The target is a DUF1905 domain-containing protein from Paenibacillaceae, and the binder is an antibody Fv, with a heavy chain (HC) and a light chain (LC). Everything below, structures and outcomes alike, is computed: a model's estimate of how well each design binds, with nothing measured at the bench. Residues are numbered sequentially along each chain shown.

Target sequence: MKIYRYKAEILKHDSMDAAYVTFPYSVEEEFSTKGQVKVKAIFDNTVEYRGSLANMGIGYHCLGITKKIRELIGKQPGDEISVEIQADNEPRIVDIPSDLEIQLQSHELTEVFSRLSYTKRKEYVEAVTSAKKPETRNNRITKVINDLK

Starting design: VH: DVQLQESGPSLVKPSQTLSLTCSVTGDSINLKAWSWIRKFPGNRLEYMGYVFLGGYTNYNPSLKSRISITRDTSKNQYYLDLNSVTTEDTATYYCANGAFDYWGQGTLVTVSA VL: DIVLTQSPATLSVTPGNSVSLSCRASQSVGQLLHWYQQKSHESPRLLIKFAKTRESGIPSRFSGSGSGTDFTLSINSVETEDFGMYFCQQQLSKPFTFGGGTKLEIK

Structure prediction before any mutation:
Amino acid sequence: MKIYRYKAEILKHDSMDAAYVTFPYSVEEEFSTKGQVKVKAIFDNTVEYRGSLANMGIGYHCLGITKKIRELIGKQPGDEISVEIQADNEPRIVDIPSDLEIQLQSHELTEVFSRLSYTKRKEYVEAVTSAKKPETRNNRITKVINDLK
Amino acid sequence: DVQLQESGPSLVKPSQTLSLTCSVTGDSINLKAWSWIRKFPGNRLEYMGYVFLGGYTNYNPSLKSRISITRDTSKNQYYLDLNSVTTEDTATYYCANGAFDYWGQGTLVTVSA
Amino acid sequence: DIVLTQSPATLSVTPGNSVSLSCRASQSVGQLLHWYQQKSHESPRLLIKFAKTRESGIPSRFSGSGSGTDFTLSINSVETEDFGMYFCQQQLSKPFTFGGGTKLEIK
């Protein structure tokens, strides 16, 4: 329900290729927990992201920004971005297209696929569903099967 | 209960390296960030940097060419090395956890010829 | 770097009176602004985190307010044990920075 809007610098640790933005409010006060909070974010009013606010022992919570998301935003550590964050109360369900599901079942990989993170399951499904040609789609399904073997 | 204690020399000569140890009890240093802060004569506080999970660091840019913060998880200690000190590095040095709710007692380090 | 400007530099007060200490940030820090007390010969002590949340064990006479660039630490009915230095700190942008401090002293 509550939406947090602010500007933040994209930060990283000196020796690590991992980026984040700081959440400038108390997670304990805002969400009644000291732990992780699943959130939906919008960067620069255009790039959507589902992640978690995490506290790694630094006294505040951060939202990690993957390399893929930084590439979509077109920004790097040191740059300022507009951040919109809200709690993510939606179930993290990924609808599996029937052709991919049939292949997972036939290779006995349905349980393996179901144990993948939401992010990884979504990436596989989107790689399959974004294909415009049938042979490209089948090749991407084959790649999913081979990655999980 | 978490406790932090600084140790090291109280006097260092100019151009030498200032080396301090923070010993931590009551918590493991492995999964958290651990900081060094100093207080100059005149009550000015300066954040120096931290060491973090995996040994990654974050340094104040003004110190980046001279500072090293390292850790030894088997001893539950972390360390400050500040190279090429001058009299302007005379300060009380504190270790603190990443949330700054636990601080060491502080150790005065004087840089003098 | 984000500069935190505290005012006044020194505040003289008779015990029992109330005071307010100001911290201004050179750019917005949201609520990621903390307040510390440091008495003579002691380490800094966290009083208020995230602009307004009292740390466990801090007396209710201490309160914090503000967001963005303007922050206030209020001490209602100052007690003799409250005299010392007060610092604000931001953690939104690196390097983390402290204000110059306000000395609270007996009038």
């Amino acid at each position: 329900m509550k939406i947090y809007r602010y500007k933040a610098e994209i930060l990283k640790h000196d020796s690590m290729d991992a980026a984040y933005v700081t959440f400038p409010y108390s997670v304990e006060e805002e969400f009644s927990t000291k732990g992780q909070v699943k959130v939906k974010a919008i960067f620069d009013n255009t790039v959507e992201y589902r992640g978690s606010l995490a506290n790694m022992g630094i006294g505040y919570h951060c939202l990690g920004i993957t390399k893929k998301i930084r590439e979509l935003i077109g920004k790097q550590p040191g740059d300022e971005i507009s951040v919109e964050i809200q709690a993510d109360n939606e179930p993290r369900i990924v609808d599996i297209p029937s052709d991919l599901e049939i292949q997972l079942q036939s290779h006995e990989l349905t349980e393996v696929f179901s144990r993948l993170s939401y992010t990884k399951r979504k990436e596989y499904v989107e790689a399959v569903t974004s294909a415009k040609k049938p042979e490209t789609r089948n090749n991407r399904i084959t790649k999913v099967i081979n990655d999980l073997k | 209960d978490v406790q932090l204690q600084e140790s090291g020399p109280s006097l260092v000569k100019p151009s030498q390296t200032l080396s301090l140890t923070c010993s931590v009890t009551g918590d493991s240093i492995n999964l958290k960030a651990w900081s060094w802060i100093r207080k100059f004569p005149g009550n000015r506080l300066e954040y120096m940097g931290y060491v973090f999970l995996g040994g990654y660091t974050n340094y104040n840019p003004s110190l980046k060419s001279r500072i090293s913060i390292t850790r030894d998880t088997s001893k539950n200690q972390y360390y400050l090395d500040l190279n090429s000190v001058t009299t302007e590095d005379t300060a009380t040095y504190y270790c603190a956890n990443g949330a700054f709710d636990y601080w060491g007692q502080g150790t005065l380090v004087t840089v003098s010829a | 770097d984000i500069v935190l400007t505290q005012s006044p530099a020194t505040l003289s007060v008779t015990p029992g009176n109330s005071v307010s200490l100001s911290c201004r940030a050179s750019q917005s820090v949201g609520q990621l602004l903390h307040w510390y007390q440091q008495k003579s010969h002691e380490s800094p002590r966290l009083l208020i985190k995230f602009a307004k949340t009292r740390e466990s064990g801090i007396p209710s006479r201490f309160s914090g307010s503000g967001s963005g660039t303007d922050f206030t630490l209020s001490i209602n009915s100052v007690e003799t044990e409250d005299f010392g230095m007060y610092f604000c700190q931001q953690q939104l942008s690196k390097p983390f920075t402290f204000g110059g401090g306000t000395k609270l002293e007996i009038k």

In its modelled pose, the starting antibody straddles a patch of strands and loops. The light chain covers the target's P24, Y25, S26 and Y60, a surface rich in rings. LC F50 lies against Y25, S26 and Y60, while LC Q91 and F96 both touch Y60. LC Q31 and L32 each share a backbone-to-backbone hydrogen bond with P24. At the edges, LC T53 hydrogen-bonds to E29 and LC K94 to Y20.

The heavy chain handles the other side. HC Y50 and F52 meet the target's H13, HC A33 sits on I58, and HC Y56 rests on S15 and M16. The backbones of HC T57 and Y59 hydrogen-bond to D14.

Each variant below is compared with the running best, which begins as this design.

### HC F to L at position 52, with LC T to Y at position 53

Affinity is predicted to improve over the running best, by a plain margin, so this variant becomes the new running best. On the heavy chain, L52 still touches the target's H13, as F52 did. On the light chain, T53 had a hydrogen bond to E29; Y53 gives that up and instead lies against S26 and E29. LC L92 also picks up contact with P24. The broader tyrosine surface may help, but the two replacements arrive together, so neither can claim the gain.

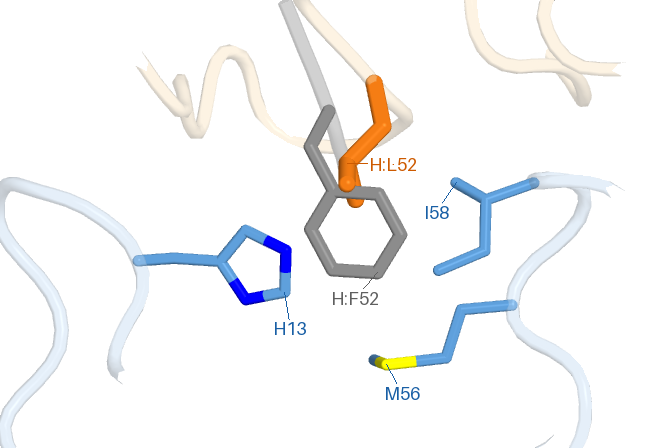
HC F52L beside the target's H13, M56 and I58, with the old side chain in gray, the new one in orange and the target in blue. These views use one predicted model apiece and draw its polar contacts as dashes; the text goes by what most predictions agree on, which may be fewer bonds.

### LC Y to H at position 53

Predicted affinity for the target is maintained, and the running best stays as it was. H53 keeps its contact with the target's E29 but loses the one with S26. Elsewhere, the side chain of LC K94 gains a hydrogen bond to the backbone of K12. Histidine is smaller than tyrosine but still a polar ring, which probably explains why it serves about equally well at this edge.

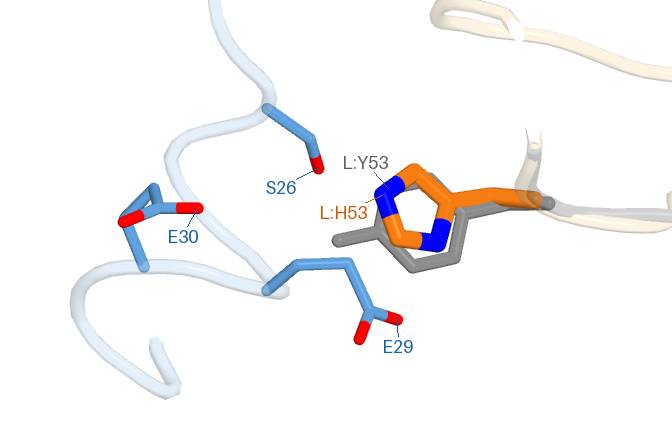
LC Y53H near the target's S26, E29 and E30.

### LC Q to L at position 91

The replacement is predicted to leave the binder's hold on the target much looser, so it is not carried forward. In the running best, Q91 lies against the target's Y60, in the middle of the light chain's footprint. With L91 the model no longer settles on a trustworthy arrangement of the complex, so there are no new contacts to interpret. Leucine is similar in size but cannot hydrogen-bond, so the loss of glutamine's polar group is a reasonable suspect.

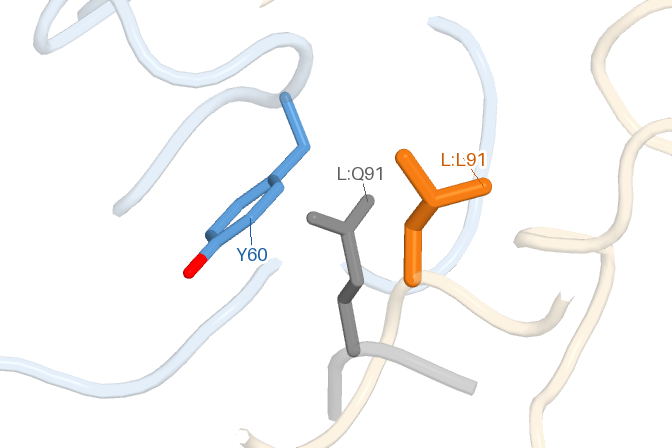
LC Q91L beside the target's Y60.

### LC F to I at position 50

The predicted change in binding is a large decrease, and the running best stands. F50 spreads across the target's Y25, S26 and Y60, tying two aromatic residues together. Once I50 replaces it, the model has no binding arrangement it trusts. Isoleucine is just as greasy but lacks a flat ring, so the likely inference is that this spot needs aromatic surface and not merely a hydrophobic side chain.

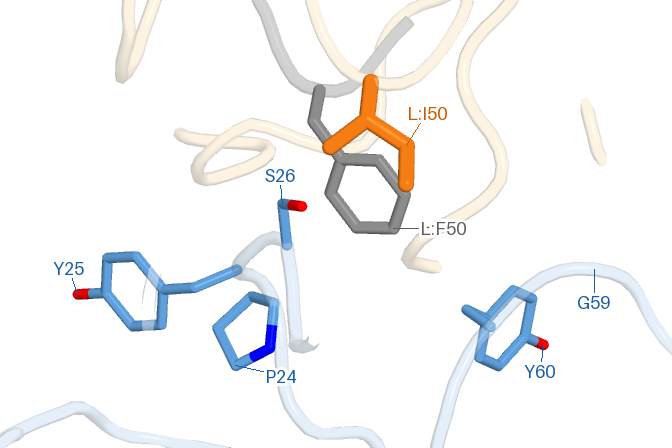
LC F50I among the target's P24, Y25, S26, G59 and Y60.

### LC L to Y at position 32

Affinity is predicted to diminish greatly versus the running best, and the replacement is dropped. L32 fits against the target's P24 and Y60, and its backbone shares a hydrogen bond with the backbone of P24. The model cannot place Y32 with any assurance, so the fate of those contacts is unknown. Tyrosine is bulkier than leucine and carries a hydroxyl; crowding in a close-fitting spot is one plausible cause.

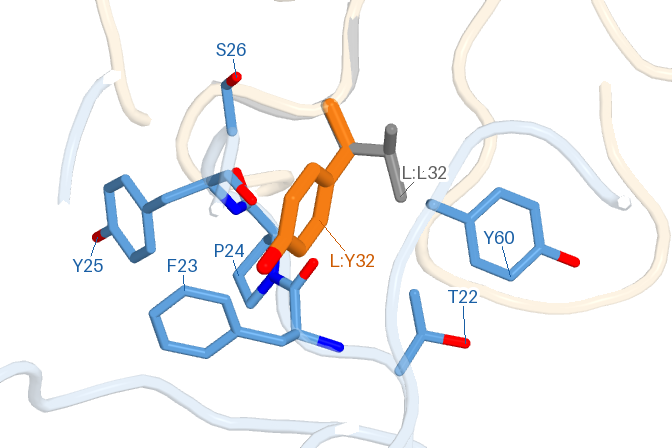
LC L32Y, laid onto the earlier design's pose, near the target's T22, F23, P24, Y25, S26 and Y60.

### HC G to I at position 98, with LC Y to F at position 53

Predicted affinity for the target worsens sharply, and neither replacement is kept. HC G98 sits at the tip of the heavy chain's third loop, only grazing the target's G57, I58 and G59. LC Y53 touches S26 and E29. With I98 and F53 in place, the pose becomes too uncertain to read at either position. Isoleucine adds bulk where there was no side chain, and phenylalanine removes a hydroxyl at a polar edge. Either could matter, and this variant cannot separate them.

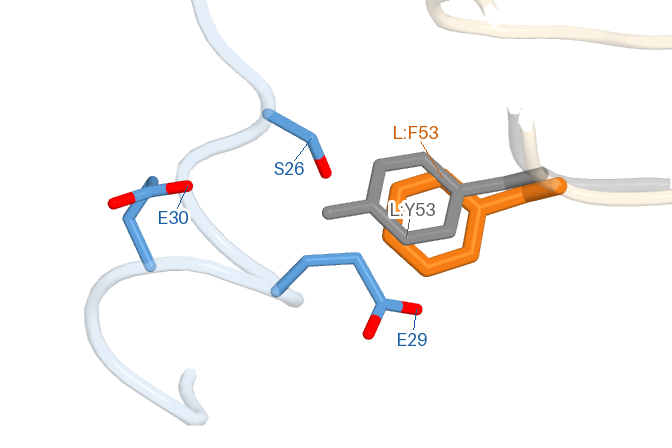
LC Y53F, laid onto the earlier design's pose, near the target's S26, E29 and E30.

### HC L to A at position 52, with LC Y to R at position 53

This pair is predicted to make the binder's hold on the target looser, a plain setback, so the running best stays. A52 is too small to keep L52's steady contact with the target's H13. On the light chain, R53 trades Y53's contacts with S26 and E29 for contact and a salt bridge with E28. The backbone of HC Y59 gains a hydrogen bond to D14, while HC Y56 loses S15. Evidently the new charge pairing does not make up for the rest, though the blame cannot be divided between the two replacements.

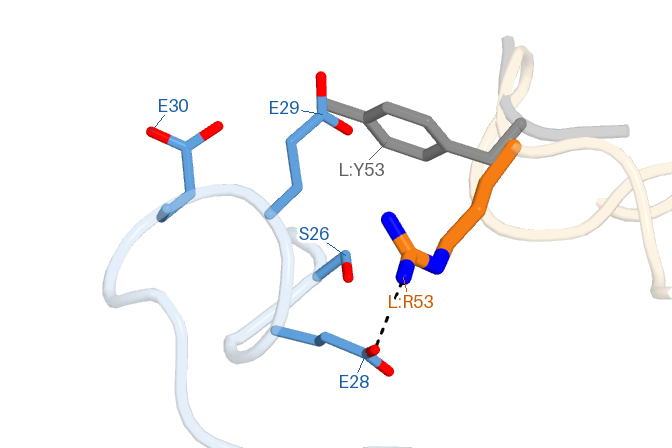
LC Y53R near the target's S26, E28, E29 and E30.

### LC F to Y at position 50

The predicted change in binding is a decrease, plain but not drastic, and F50 remains in the running best. Y50 still lies against the target's Y25 and S26, and its side chain gains a hydrogen bond to the backbone of G59. In exchange it loses Y60, and so does the neighboring LC Q91. The added hydroxyl makes the ring more polar, and one likely reading is that a single new hydrogen bond is poor payment for less contact with Y60.

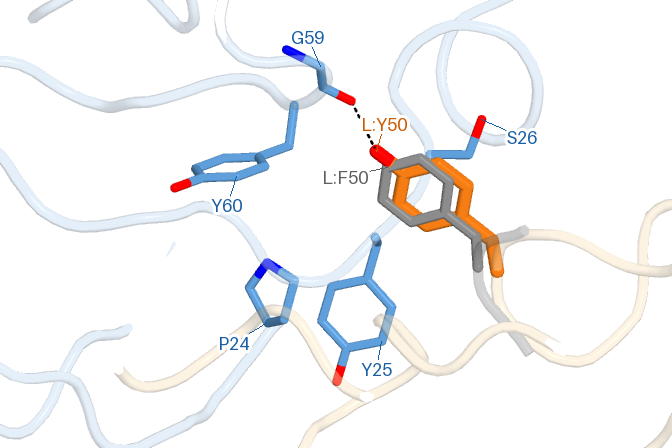
LC F50Y among the target's P24, Y25, S26, G59 and Y60.

### LC G to V at position 30

Affinity is predicted to improve greatly over the running best, and this variant takes its place. G30 has no side chain and does little more than brush the target's P24 and Y25; V30 sits firmly against both. The backbone of HC Y59 gains a hydrogen bond to D14, and LC S93 gains one to E9. The cost is a backbone-to-backbone hydrogen bond between HC A33 and G57. A small hydrophobic side chain probably suits this spot because it covers nonpolar surface that glycine leaves open.

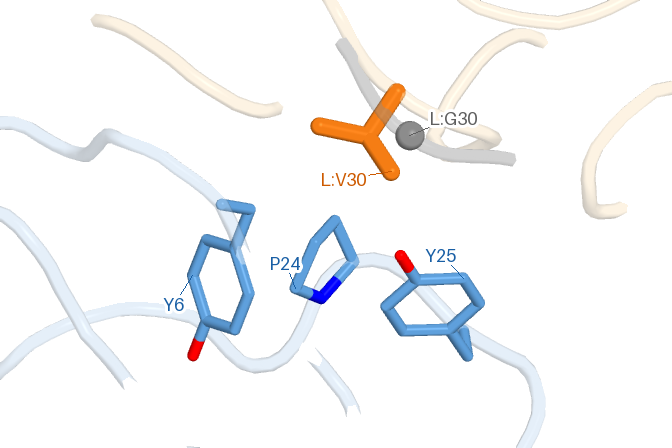
LC G30V beside the target's Y6, P24 and Y25.

### LC Q to N at position 31

Predicted affinity for the target worsens by a wide margin, so Q31 stays. It touches the target's Y25 and shares a backbone-to-backbone hydrogen bond with P24. With N31, the model offers no pose worth reading contacts from. Asparagine carries the same amide group as glutamine on a shorter side chain, so reach, more than polarity, may be what is missing.

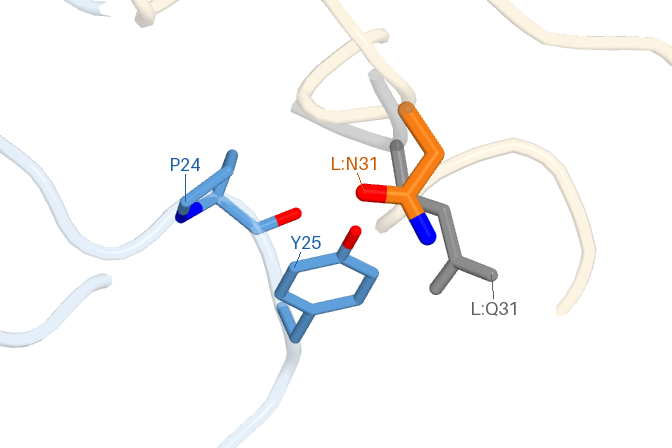
LC Q31N beside the target's P24 and Y25.

### LC Q to M at position 31, with LC Q to D at position 91

The pair is predicted to give a looser hold on the target, a plain loss, and the running best is unchanged. The contacts at the two positions look intact: M31 keeps the backbone hydrogen bond with the target's P24 and its place against Y25, and D91 still touches Y60. The losses are elsewhere. HC A33 no longer meets I58, the HC Y59 backbone loses D14, and LC S93 loses E9. An added negative charge at position 91 might disfavor a site that includes E9, but this variant alone cannot assign the fault.

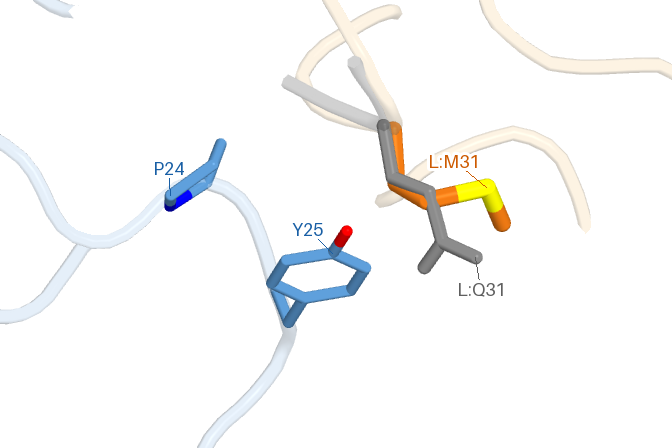
LC Q31M, from the paired variant, beside the target's P24 and Y25.

### LC Q to M at position 31

No real change in binding is predicted, and the running best stays as it was. M31 still lies against the target's Y25 but loses the backbone hydrogen bond with P24. The HC Y59 backbone also loses its bond to D14, while HC A33 regains one with the backbone of G57. Methionine is about as long as glutamine, which fits the idea that length matters here. Since this replacement alone costs almost nothing, the earlier pair's loss points toward D91, or toward the two acting together.

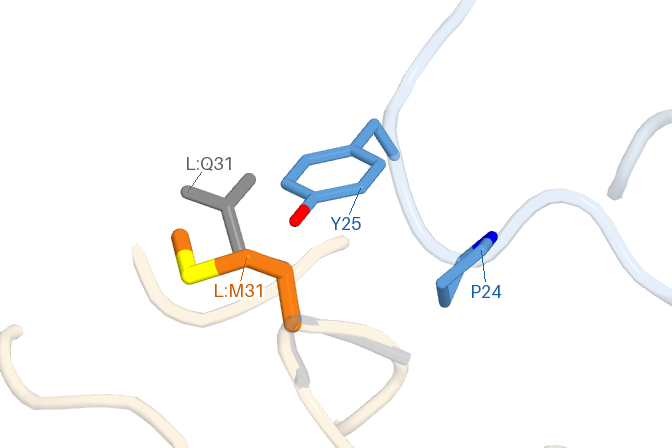
LC Q31M, made alone, beside the target's P24 and Y25.

### LC L to F at position 92

Affinity is predicted to improve over the running best, a plain gain, and this variant is carried forward. L92 touches the target's T22 and P24; F92 keeps both and adds Y6 and A8. The heavy chain pays for it: Y50 loses H13, and the T57 and Y59 backbones lose their hydrogen bonds to D14. The larger aromatic side chain probably earns its place by covering more of the strand surface.

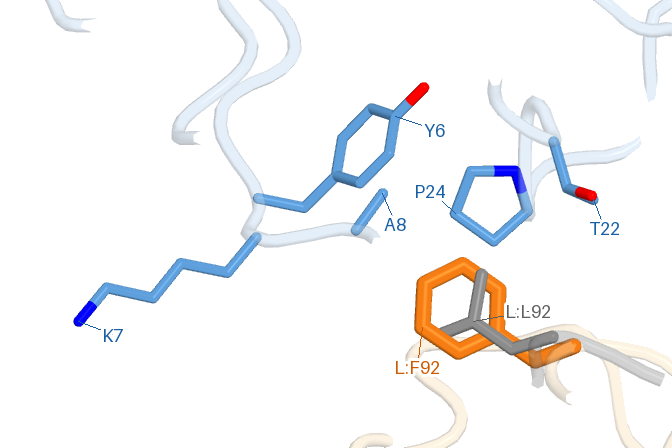
LC L92F among the target's Y6, K7, A8, T22 and P24.

### HC Y to R at position 50, with LC L to F at position 32

Predicted affinity for the target worsens severely, and both replacements are dropped. In the running best, HC Y50 now rests on the target's I58, while LC L32 sits against P24 and Y60. The model loses confidence in the pose once R50 and F32 are in. A charge facing I58 and a larger ring at position 32 are both plausible faults, and nothing here separates them.

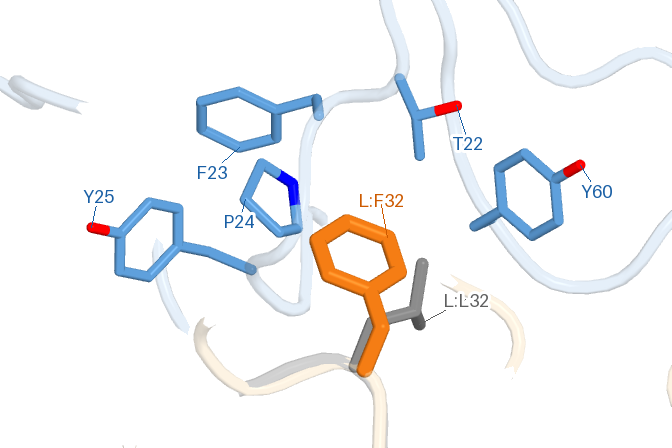
LC L32F, laid onto the earlier design's pose, near the target's T22, F23, P24, Y25 and Y60.

### LC F to R at position 92

The replacement is predicted to loosen the binder's hold on the target dramatically, so F92 stays. On paper R92 is busy: it keeps A8, its side chain hydrogen-bonds to the backbone of K7, and it forms a salt bridge with the target's E80. HC Y50 regains H13, and the HC Y59 backbone regains D14. But the contacts with Y6, T22 and P24 vanish, and HC A33 loses I58. The likely lesson is that a charged chain is a poor substitute for an aromatic one on this largely nonpolar surface.

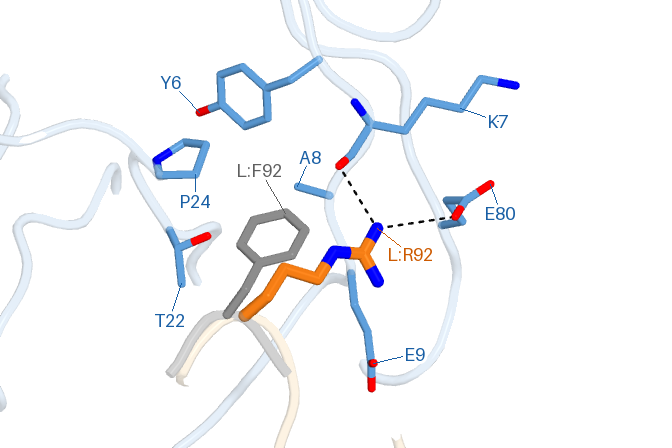
LC F92R among the target's Y6, K7, A8, E9, T22, P24 and E80.

### HC G to Y at position 98

The predicted change in binding is a decrease, a plain one, and G98 is retained. Y98 turns a glancing touch into real contact with the target's G57 and I58, and LC L32 regains its backbone hydrogen bond with P24. The listed contacts therefore don't explain the loss. Bulk at the tip of this loop may carry a cost they don't show.

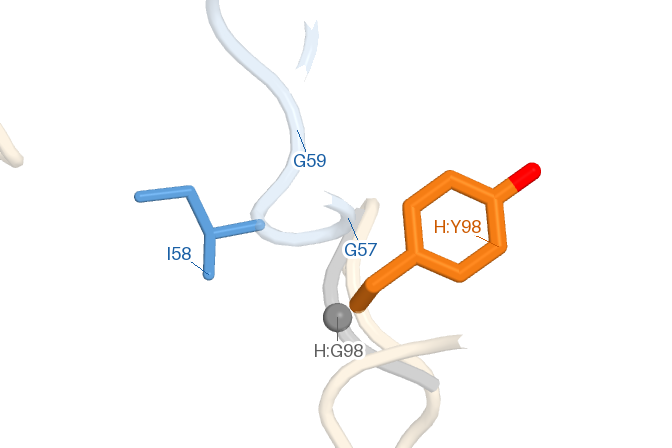
HC G98Y near the target's G57, I58 and G59.

### The final design

The overall best is the variant that brought in LC F92. It differs from the start by HC F52L and LC T53Y, G30V and L92F, and its predicted affinity is far better than the starting design's.

Final design: VH: DVQLQESGPSLVKPSQTLSLTCSVTGDSINLKAWSWIRKFPGNRLEYMGYVLLGGYTNYNPSLKSRISITRDTSKNQYYLDLNSVTTEDTATYYCANGAFDYWGQGTLVTVSA VL: DIVLTQSPATLSVTPGNSVSLSCRASQSVVQLLHWYQQKSHESPRLLIKFAKYRESGIPSRFSGSGSGTDFTLSINSVETEDFGMYFCQQQFSKPFTFGGGTKLEIK

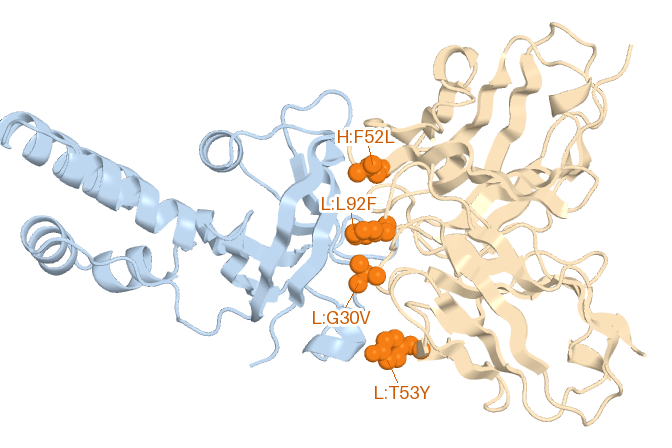
The whole final complex, with the target in pale blue, the binder in pale orange and the side chains that differ from the start as orange spheres.

### What this target wants from a binder

The predictions favor a light chain that lays nonpolar and aromatic surface over the target's P24, Y25 and Y60. Position 50 wants phenylalanine: isoleucine lacks the ring, and tyrosine loses Y60. Position 30 favors a small hydrophobic side chain such as valine over bare glycine. Position 92 favors a large aromatic one, which reaches Y6, A8, T22 and P24; arginine fares badly there despite its salt bridge.

Other light-chain positions call for restraint. Leucine is the safe choice at 32, since tyrosine fails and phenylalanine fails in company with another replacement. Position 31 accepts glutamine or methionine but not the shorter asparagine. Position 91 favors glutamine over leucine, and probably over aspartate. At 53, tyrosine and histidine look equivalent; phenylalanine and arginine appear only in losing pairs, so their own effects remain open.

The heavy chain supports from the side, through A33 and Y50 on I58 and Y56 on M16. Position 98 is best left as glycine: tyrosine costs affinity, and isoleucine was tried only in a failing pair. Leucine at 52 is compatible with the best design, but its own contribution was never isolated. Above all, the predictions advise against trading nonpolar coverage for a new charge or a lone hydrogen bond.